# Antibody side chains at the surface of a bacterial DUF2442 protein

The target was a bacterial protein containing a DUF2442 domain.

Target sequence: MFTEVVKAEYAGGYRVRLWFNDHVEKTVDLENSLRGKVFEPLKNPELFKRFSVKFNTIEWENGADFAPEYLYALPVAD

Its binding site combined the stretch from N32 to F39, strand residues T57 and E59, and a loop through D65, F66 and A67 leading into a helix bearing E69, Y70 and A73. The binder was an antibody Fv, numbered sequentially along each chain. Residues marked heavy or light belong to the antibody, and all others to the target.

Starting design: VH: EVQLQQSGAELVRPGALVKLSCKASGFTTNKFYAHWVKQRPEQGLEWIGWINRLDGEIIYDPRFRGKASITADTSSNTAYLQLSSLTSEDAAVYYCATAPYLHSYSLKYWGQGTTLTVSA VL: DIQMTQSPSSLFASLGGKVTITCKASQDVEINVAWFQHKPGKGPRLLIHYTFVLAPGIPSRFSGSGSGRDYSFSISNLEPEDIATYYCLQTFGLLTFGGGTKLEIK

The two are predicted to dock like this:
């Protein structure tokens, strides 16, 4: 019912491995998702790595975040 | 639960200016931002623009540049839509909408709408 | 600017039946499509976002699919409460709605 990210790990490049509350585990590629002013700094790989799980999703120090449902709908990356 | 409360109906004269408001409550974060949408009978829904409270970015559909001005007051969780040089084409219902996450354009939460009437 | 061409503009259907509405984007929108129900006197209601994800509280008789430029939305087991205008929305670029589909049930 509610999609929640429960765990996330950096997976190289702009990829993040995600664990959801329904036990789905997937790696997604966010390179093409970094659109807009608040996301532009995250194209720097050192800043991209600095995310945490907050409010049931991934969030960066500058406040950028994604809807957990968006992350859930993205195709699996290799 | 997130709720959006919009200001009441407006009756205005051609050429005037009006400022509509949208107050949000029930967010668990301070990342409120707002989209504004125009609805005319027979014309459907038109996106006007949005304001991102987090970084202050304001983006308009080109059709509304010069007509619409979007602002926000973060201390009151209120977004505003100002419409200038009003004509009969501006008579519509105006909605605000938002979502709980910054990268979320699903427009999950909607206000009740504000009816704007422009008297001839 | 990304255009959404929604078809058909109006529909007549029977109770218990099924309808399908389509939207074609002028470019690839990478699953960033939502579907809304709009009834007079109320704000629009989100039914589906990200092409196929049901919003909370939306029954499974609503469904969506698609990829690239081509997206579809269906309602099965039509009920009287489904009389409304339906809109697609792309959220890949500057938001644009489809032209709407007015559904009437007989």

All structures and binding effects described here were computed, and none was measured.

## The light-chain loops

The first design substituted F to G at light position 92, in CDR-L3, where the ring had rested on R35. It ranked level with the starting design and was not kept. The glycine backbone hydrogen-bonded to R35, perhaps offsetting the lost packing.

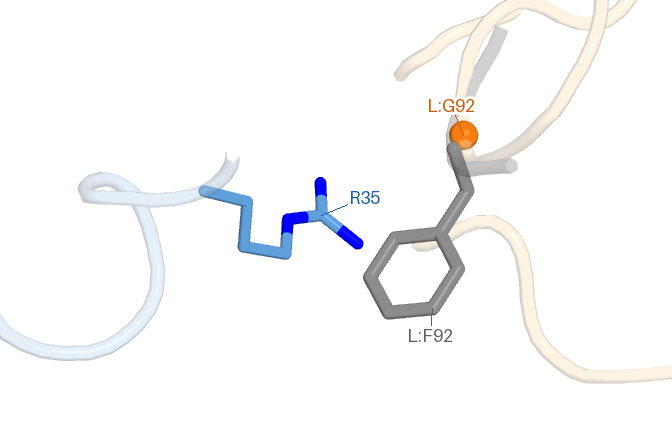
F to G at light position 92 beside R35, with the old side chain in gray, the new in orange and target residues in blue. Throughout, dashed lines are the polar contacts of just the one model drawn; the text follows the consensus of the predictions, so the two can differ.

In CDR-L2, V to L at light position 53 replaced a valine lying against E69. Predicted binding was essentially unchanged, so valine stayed. Leucine reached Y72 and A73 as well as E69, but the wider contact apparently added little.

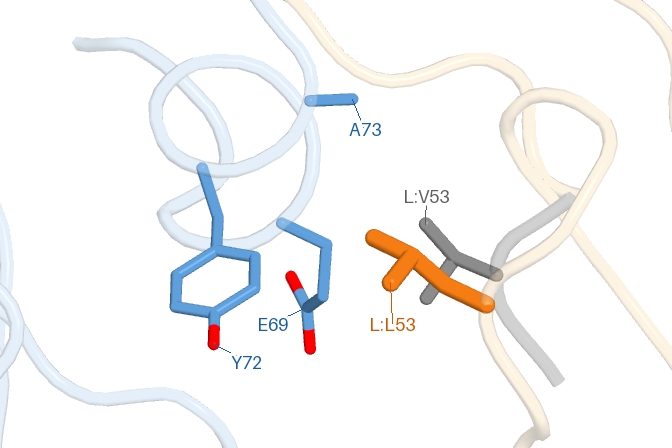
V to L at light position 53, with E69, Y72 and A73.

F to Y at light position 92 added a hydroxyl to the ring touching R35. Neither a gain nor a loss was predicted, and the substitution was set aside. Tyrosine packed as phenylalanine had, with no new hydrogen bond.

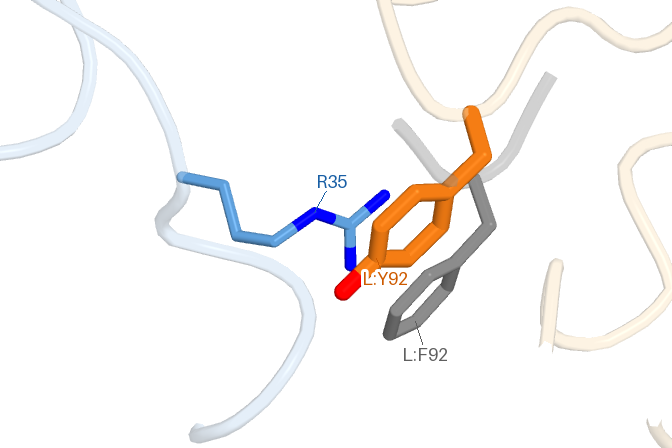
F to Y at light position 92, with R35.

N to L at light position 32 altered a CDR-L1 residue that only grazed R35 and Y70. The design ranked alongside the start and went no further. Leucine settled against Y70, a reasonable partner for a nonpolar side chain, without evident benefit.

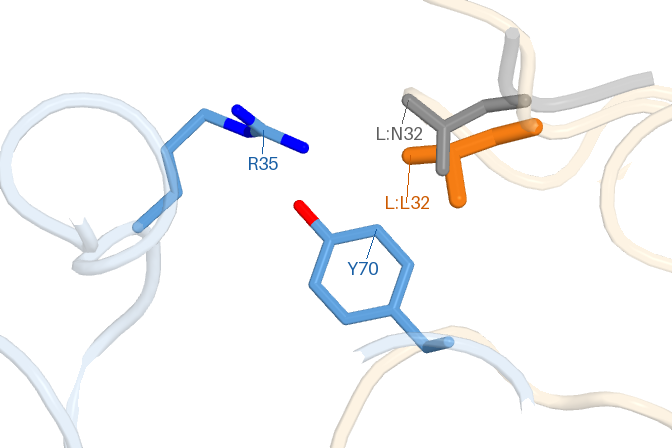
N to L at light position 32, with R35 and Y70.

## The heavy chain along the D65 loop and V38

Y to H at heavy position 101, in CDR-H3, replaced a tyrosine that hydrogen-bonded to the F55 backbone and lay across T57 and D65 through P68. The ranking hardly moved, and tyrosine was retained. Histidine gave up F55 and T57 but still covered D65 through P68 and hydrogen-bonded to D65, plausibly an even exchange.

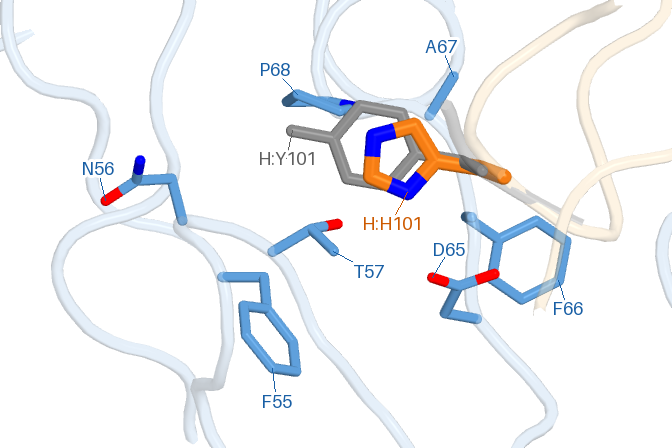
Y to H at heavy position 101, with F55, T57 and D65 through P68.

N to Y at heavy position 52 enlarged a CDR-H2 residue that had brushed V38. No clear change was predicted, leaving the start as the best design so far. The ring packed against V38, though this evidently counted for little.

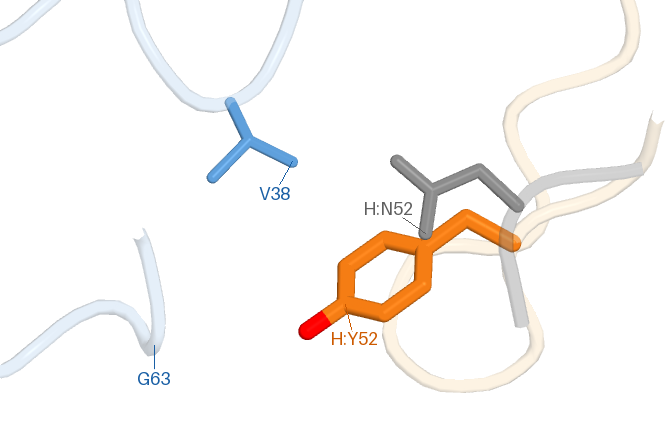
N to Y at heavy position 52, with V38 and G63.

H to G at heavy position 103 removed a side chain that touched F39, F66 and Y70, while its backbone paired with those of D65 and A67. A large predicted gain followed, making this the best design so far. The backbone hydrogen bonds survived, and heavy Y105 now packed against R35 and F66 and bonded to the S33 backbone, although light H49 and light V53 left E69. Histidine had probably crowded the site, and its removal may have let the tyrosine settle in.

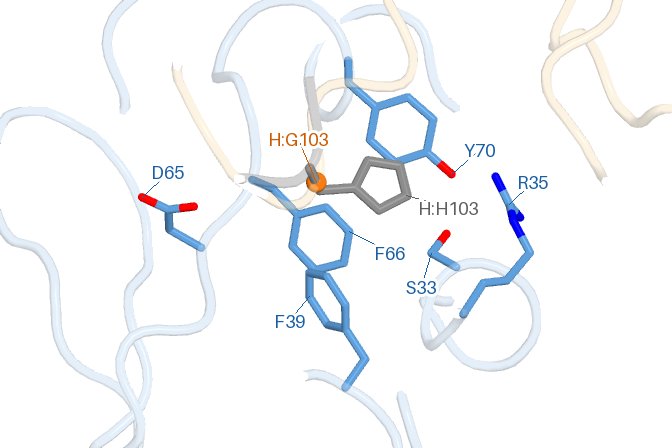
H to G at heavy position 103, with S33, R35, F39, D65, F66 and Y70.

With that glycine in place, Y to S at heavy position 33 shortened a CDR-H1 residue that made only glancing contact with V38 and F39. The design ranked lower and was dropped. Serine made no lasting target contact. Heavy L102 left F39, heavy G103 lost its bond to A67, and heavy Y105 lost its bond to S33, despite new contacts from heavy S104 to A67 and Y70. The tyrosine may therefore have helped by bracing CDR-H3.

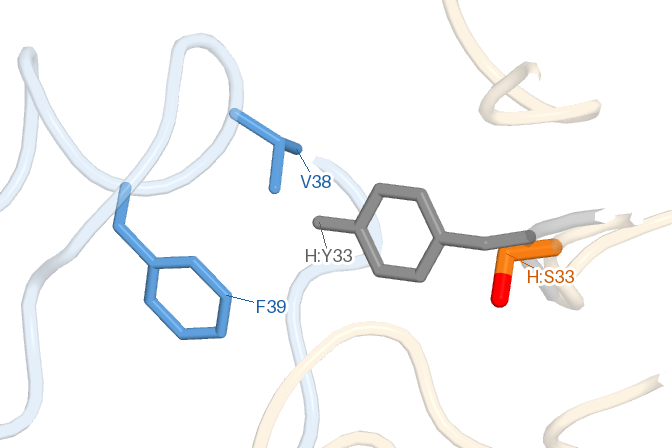
Y to S at heavy position 33, with V38 and F39.

## CDR-L3 at R35

F to G at light position 92 was tried again, now alongside heavy G103. Here the phenylalanine both packed against R35 and bonded to it through its backbone. The substitution was predicted to stabilize the complex and joined the best design so far. Glycine kept the hydrogen bond, and the light T91 backbone added another to R35. Removing the ring may have opened the loop's backbone to the arginine. Since the same substitution had earlier been neutral, its value seemed to depend on the altered CDR-H3.

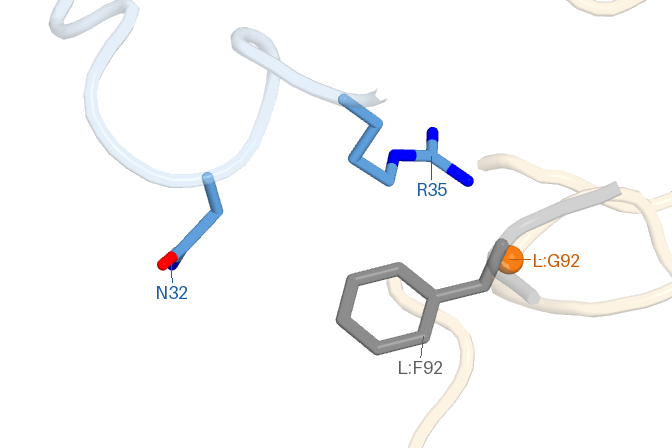
F to G at light position 92, with target N32 and R35.

## CDR-H3 against D65 to P68

G to D at heavy position 103 introduced a carboxylate where glycine had paired with the D65 and A67 backbones. The predicted loss was large, so glycine remained. Aspartate packed against F39, D65 and F66 and still made hydrogen bonds, but it placed its negative charge near that of D65. Heavy L102 lost F39, and heavy Y105 lost S33. Crowding, compounded by repulsion, was the likely cause.

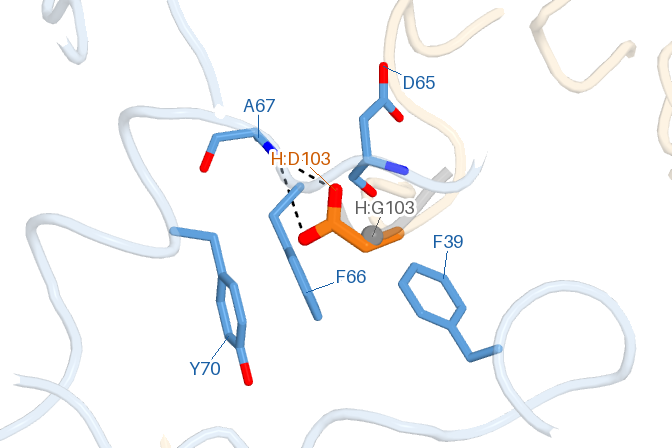
G to D at heavy position 103, with F39, D65, F66, A67 and Y70.

Y to W at heavy position 101 enlarged the ring spanning T57 and D65 through P68. This design ranked far lower and was discarded. Tryptophan touched the same residues, so the contacts did not explain the result, though its larger ring may have fitted less comfortably.

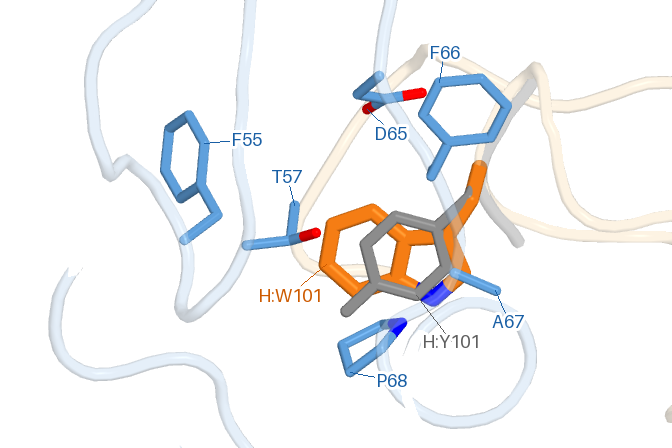
Y to W at heavy position 101, with F55, T57 and D65 through P68.

## CDR-L1 beside target N32

E to G at light position 30 removed a glutamate that hydrogen-bonded to target N32. It was predicted to destabilize the complex severely and was not adopted. Glycine scarcely reached R35, and the antibody shifted on the target. Heavy T29 gained contact with F55 and heavy E57 formed a salt bridge with K37, but heavy L102 left F39 and heavy G103 lost its bond to D65. The glutamate may have anchored the orientation that CDR-H3 needed.

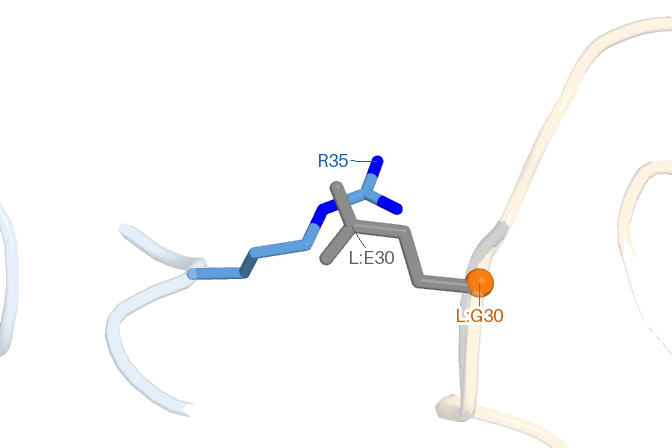
E to G at light position 30, with R35 and the previous binder laid onto the new pose.

## CDR-H3 between F39 and P68

G to M at heavy position 103 added a flexible, nonpolar side chain to the residue paired with the D65 and A67 backbones. The design fell far below the best design so far and was rejected. No reliable binding arrangement emerged, which was consistent with a shortage of room even for an uncharged side chain.

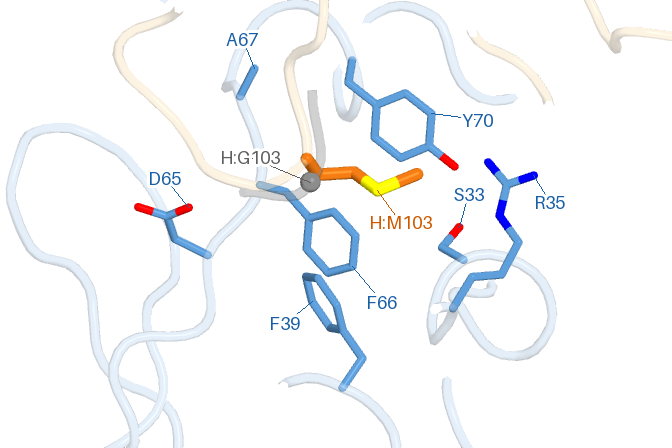
G to M at heavy position 103, with S33, R35, F39, D65, F66, A67 and Y70.

Y to V at heavy position 101 exchanged the ring over T57 and D65 through P68 for a short, branched group. A large loss was predicted, and tyrosine stayed. The antibody could not be placed with confidence, so no new contacts could be assigned. Valine was perhaps unable to cover the surface that a flat ring had spanned.

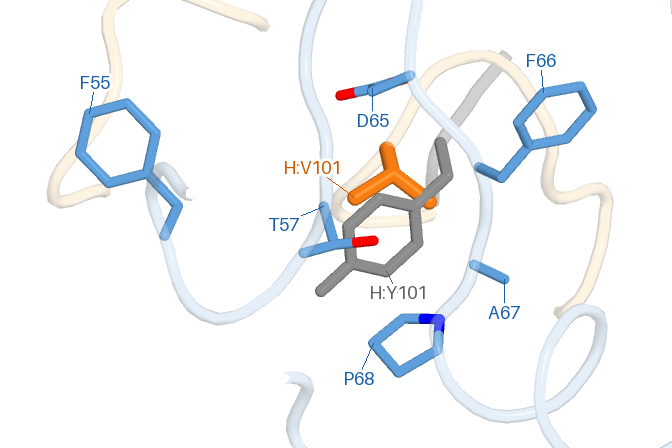
Y to V at heavy position 101, with F55, T57 and D65 through P68.

Y to D at heavy position 101 put an acid in place of that same ring. It ranked much lower and was not carried forward. Aspartate packed only against F66 and A67 and sat near the like charge of D65. Heavy G103 lost its bond to A67, and heavy Y105 lost S33 and F66. Reduced coverage and repulsion probably unsettled the loop together.

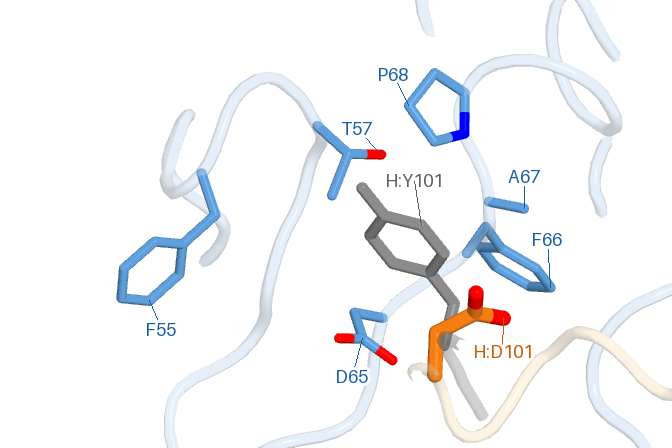
Y to D at heavy position 101, with F55, T57 and D65 through P68.

G to R at heavy position 103 brought a long, positive side chain to the backbone pairing with D65 and A67. The complex was predicted to be strongly destabilized, and glycine was kept. The modelled pose was too uncertain to interpret. A charge opposite to that of D65 offered no rescue, again pointing to limited space.

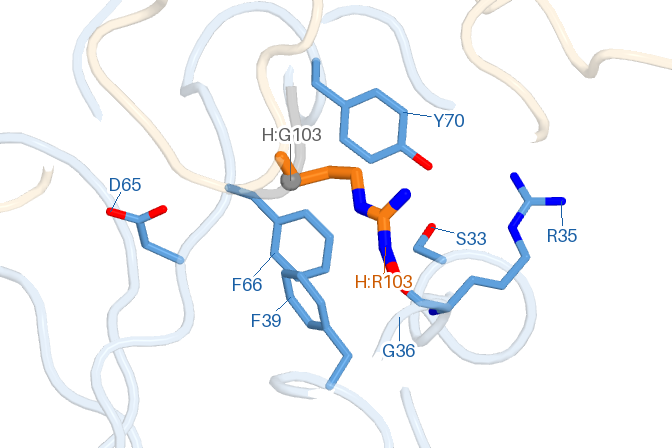
G to R at heavy position 103, with S33, R35, G36, F39, D65, F66 and Y70.

## The resulting interface

The best design overall carried two substitutions, H to G at heavy position 103 and F to G at light position 92. It ranked far higher than the start, and its interface was predicted with confidence.

Final design: VH: EVQLQQSGAELVRPGALVKLSCKASGFTTNKFYAHWVKQRPEQGLEWIGWINRLDGEIIYDPRFRGKASITADTSSNTAYLQLSSLTSEDAAVYYCATAPYLGSYSLKYWGQGTTLTVSA VL: DIQMTQSPSSLFASLGGKVTITCKASQDVEINVAWFQHKPGKGPRLLIHYTFVLAPGIPSRFSGSGSGRDYSFSISNLEPEDIATYYCLQTGGLLTFGGGTKLEIK

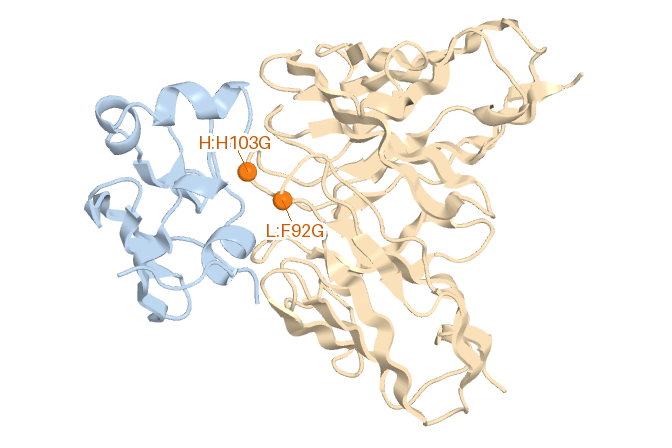
The final complex, with the target in pale blue, the binder in pale orange and the substituted positions as orange spheres.

The predictions favored a CDR-H3 lying close against D65 to A67. Heavy position 103 did best as glycine, bonding through its backbone, while heavy L102 met V38 and F39, and heavy Y105 reached S33, R35, F66 and Y70. Heavy position 101 suited a moderate aromatic ring: tyrosine, or histidine, which matched it in the starting design. Heavy Y33 was favored over serine, probably as support for this loop.

On the light chain, the predictions favored glutamate at position 30 for target N32 and, once heavy G103 was present, glycine at position 92 for backbone bonding to R35. Light I31, Y50 and F52 covered the target helix, and heavy K31 and K108 formed salt bridges with E59 and E69, although none of these was varied. Extra nonpolar contact at light positions 32 and 53 or heavy position 52 brought no predicted benefit. The features to avoid were a side chain at heavy position 103, tryptophan or valine at heavy position 101, and an acidic residue beside D65.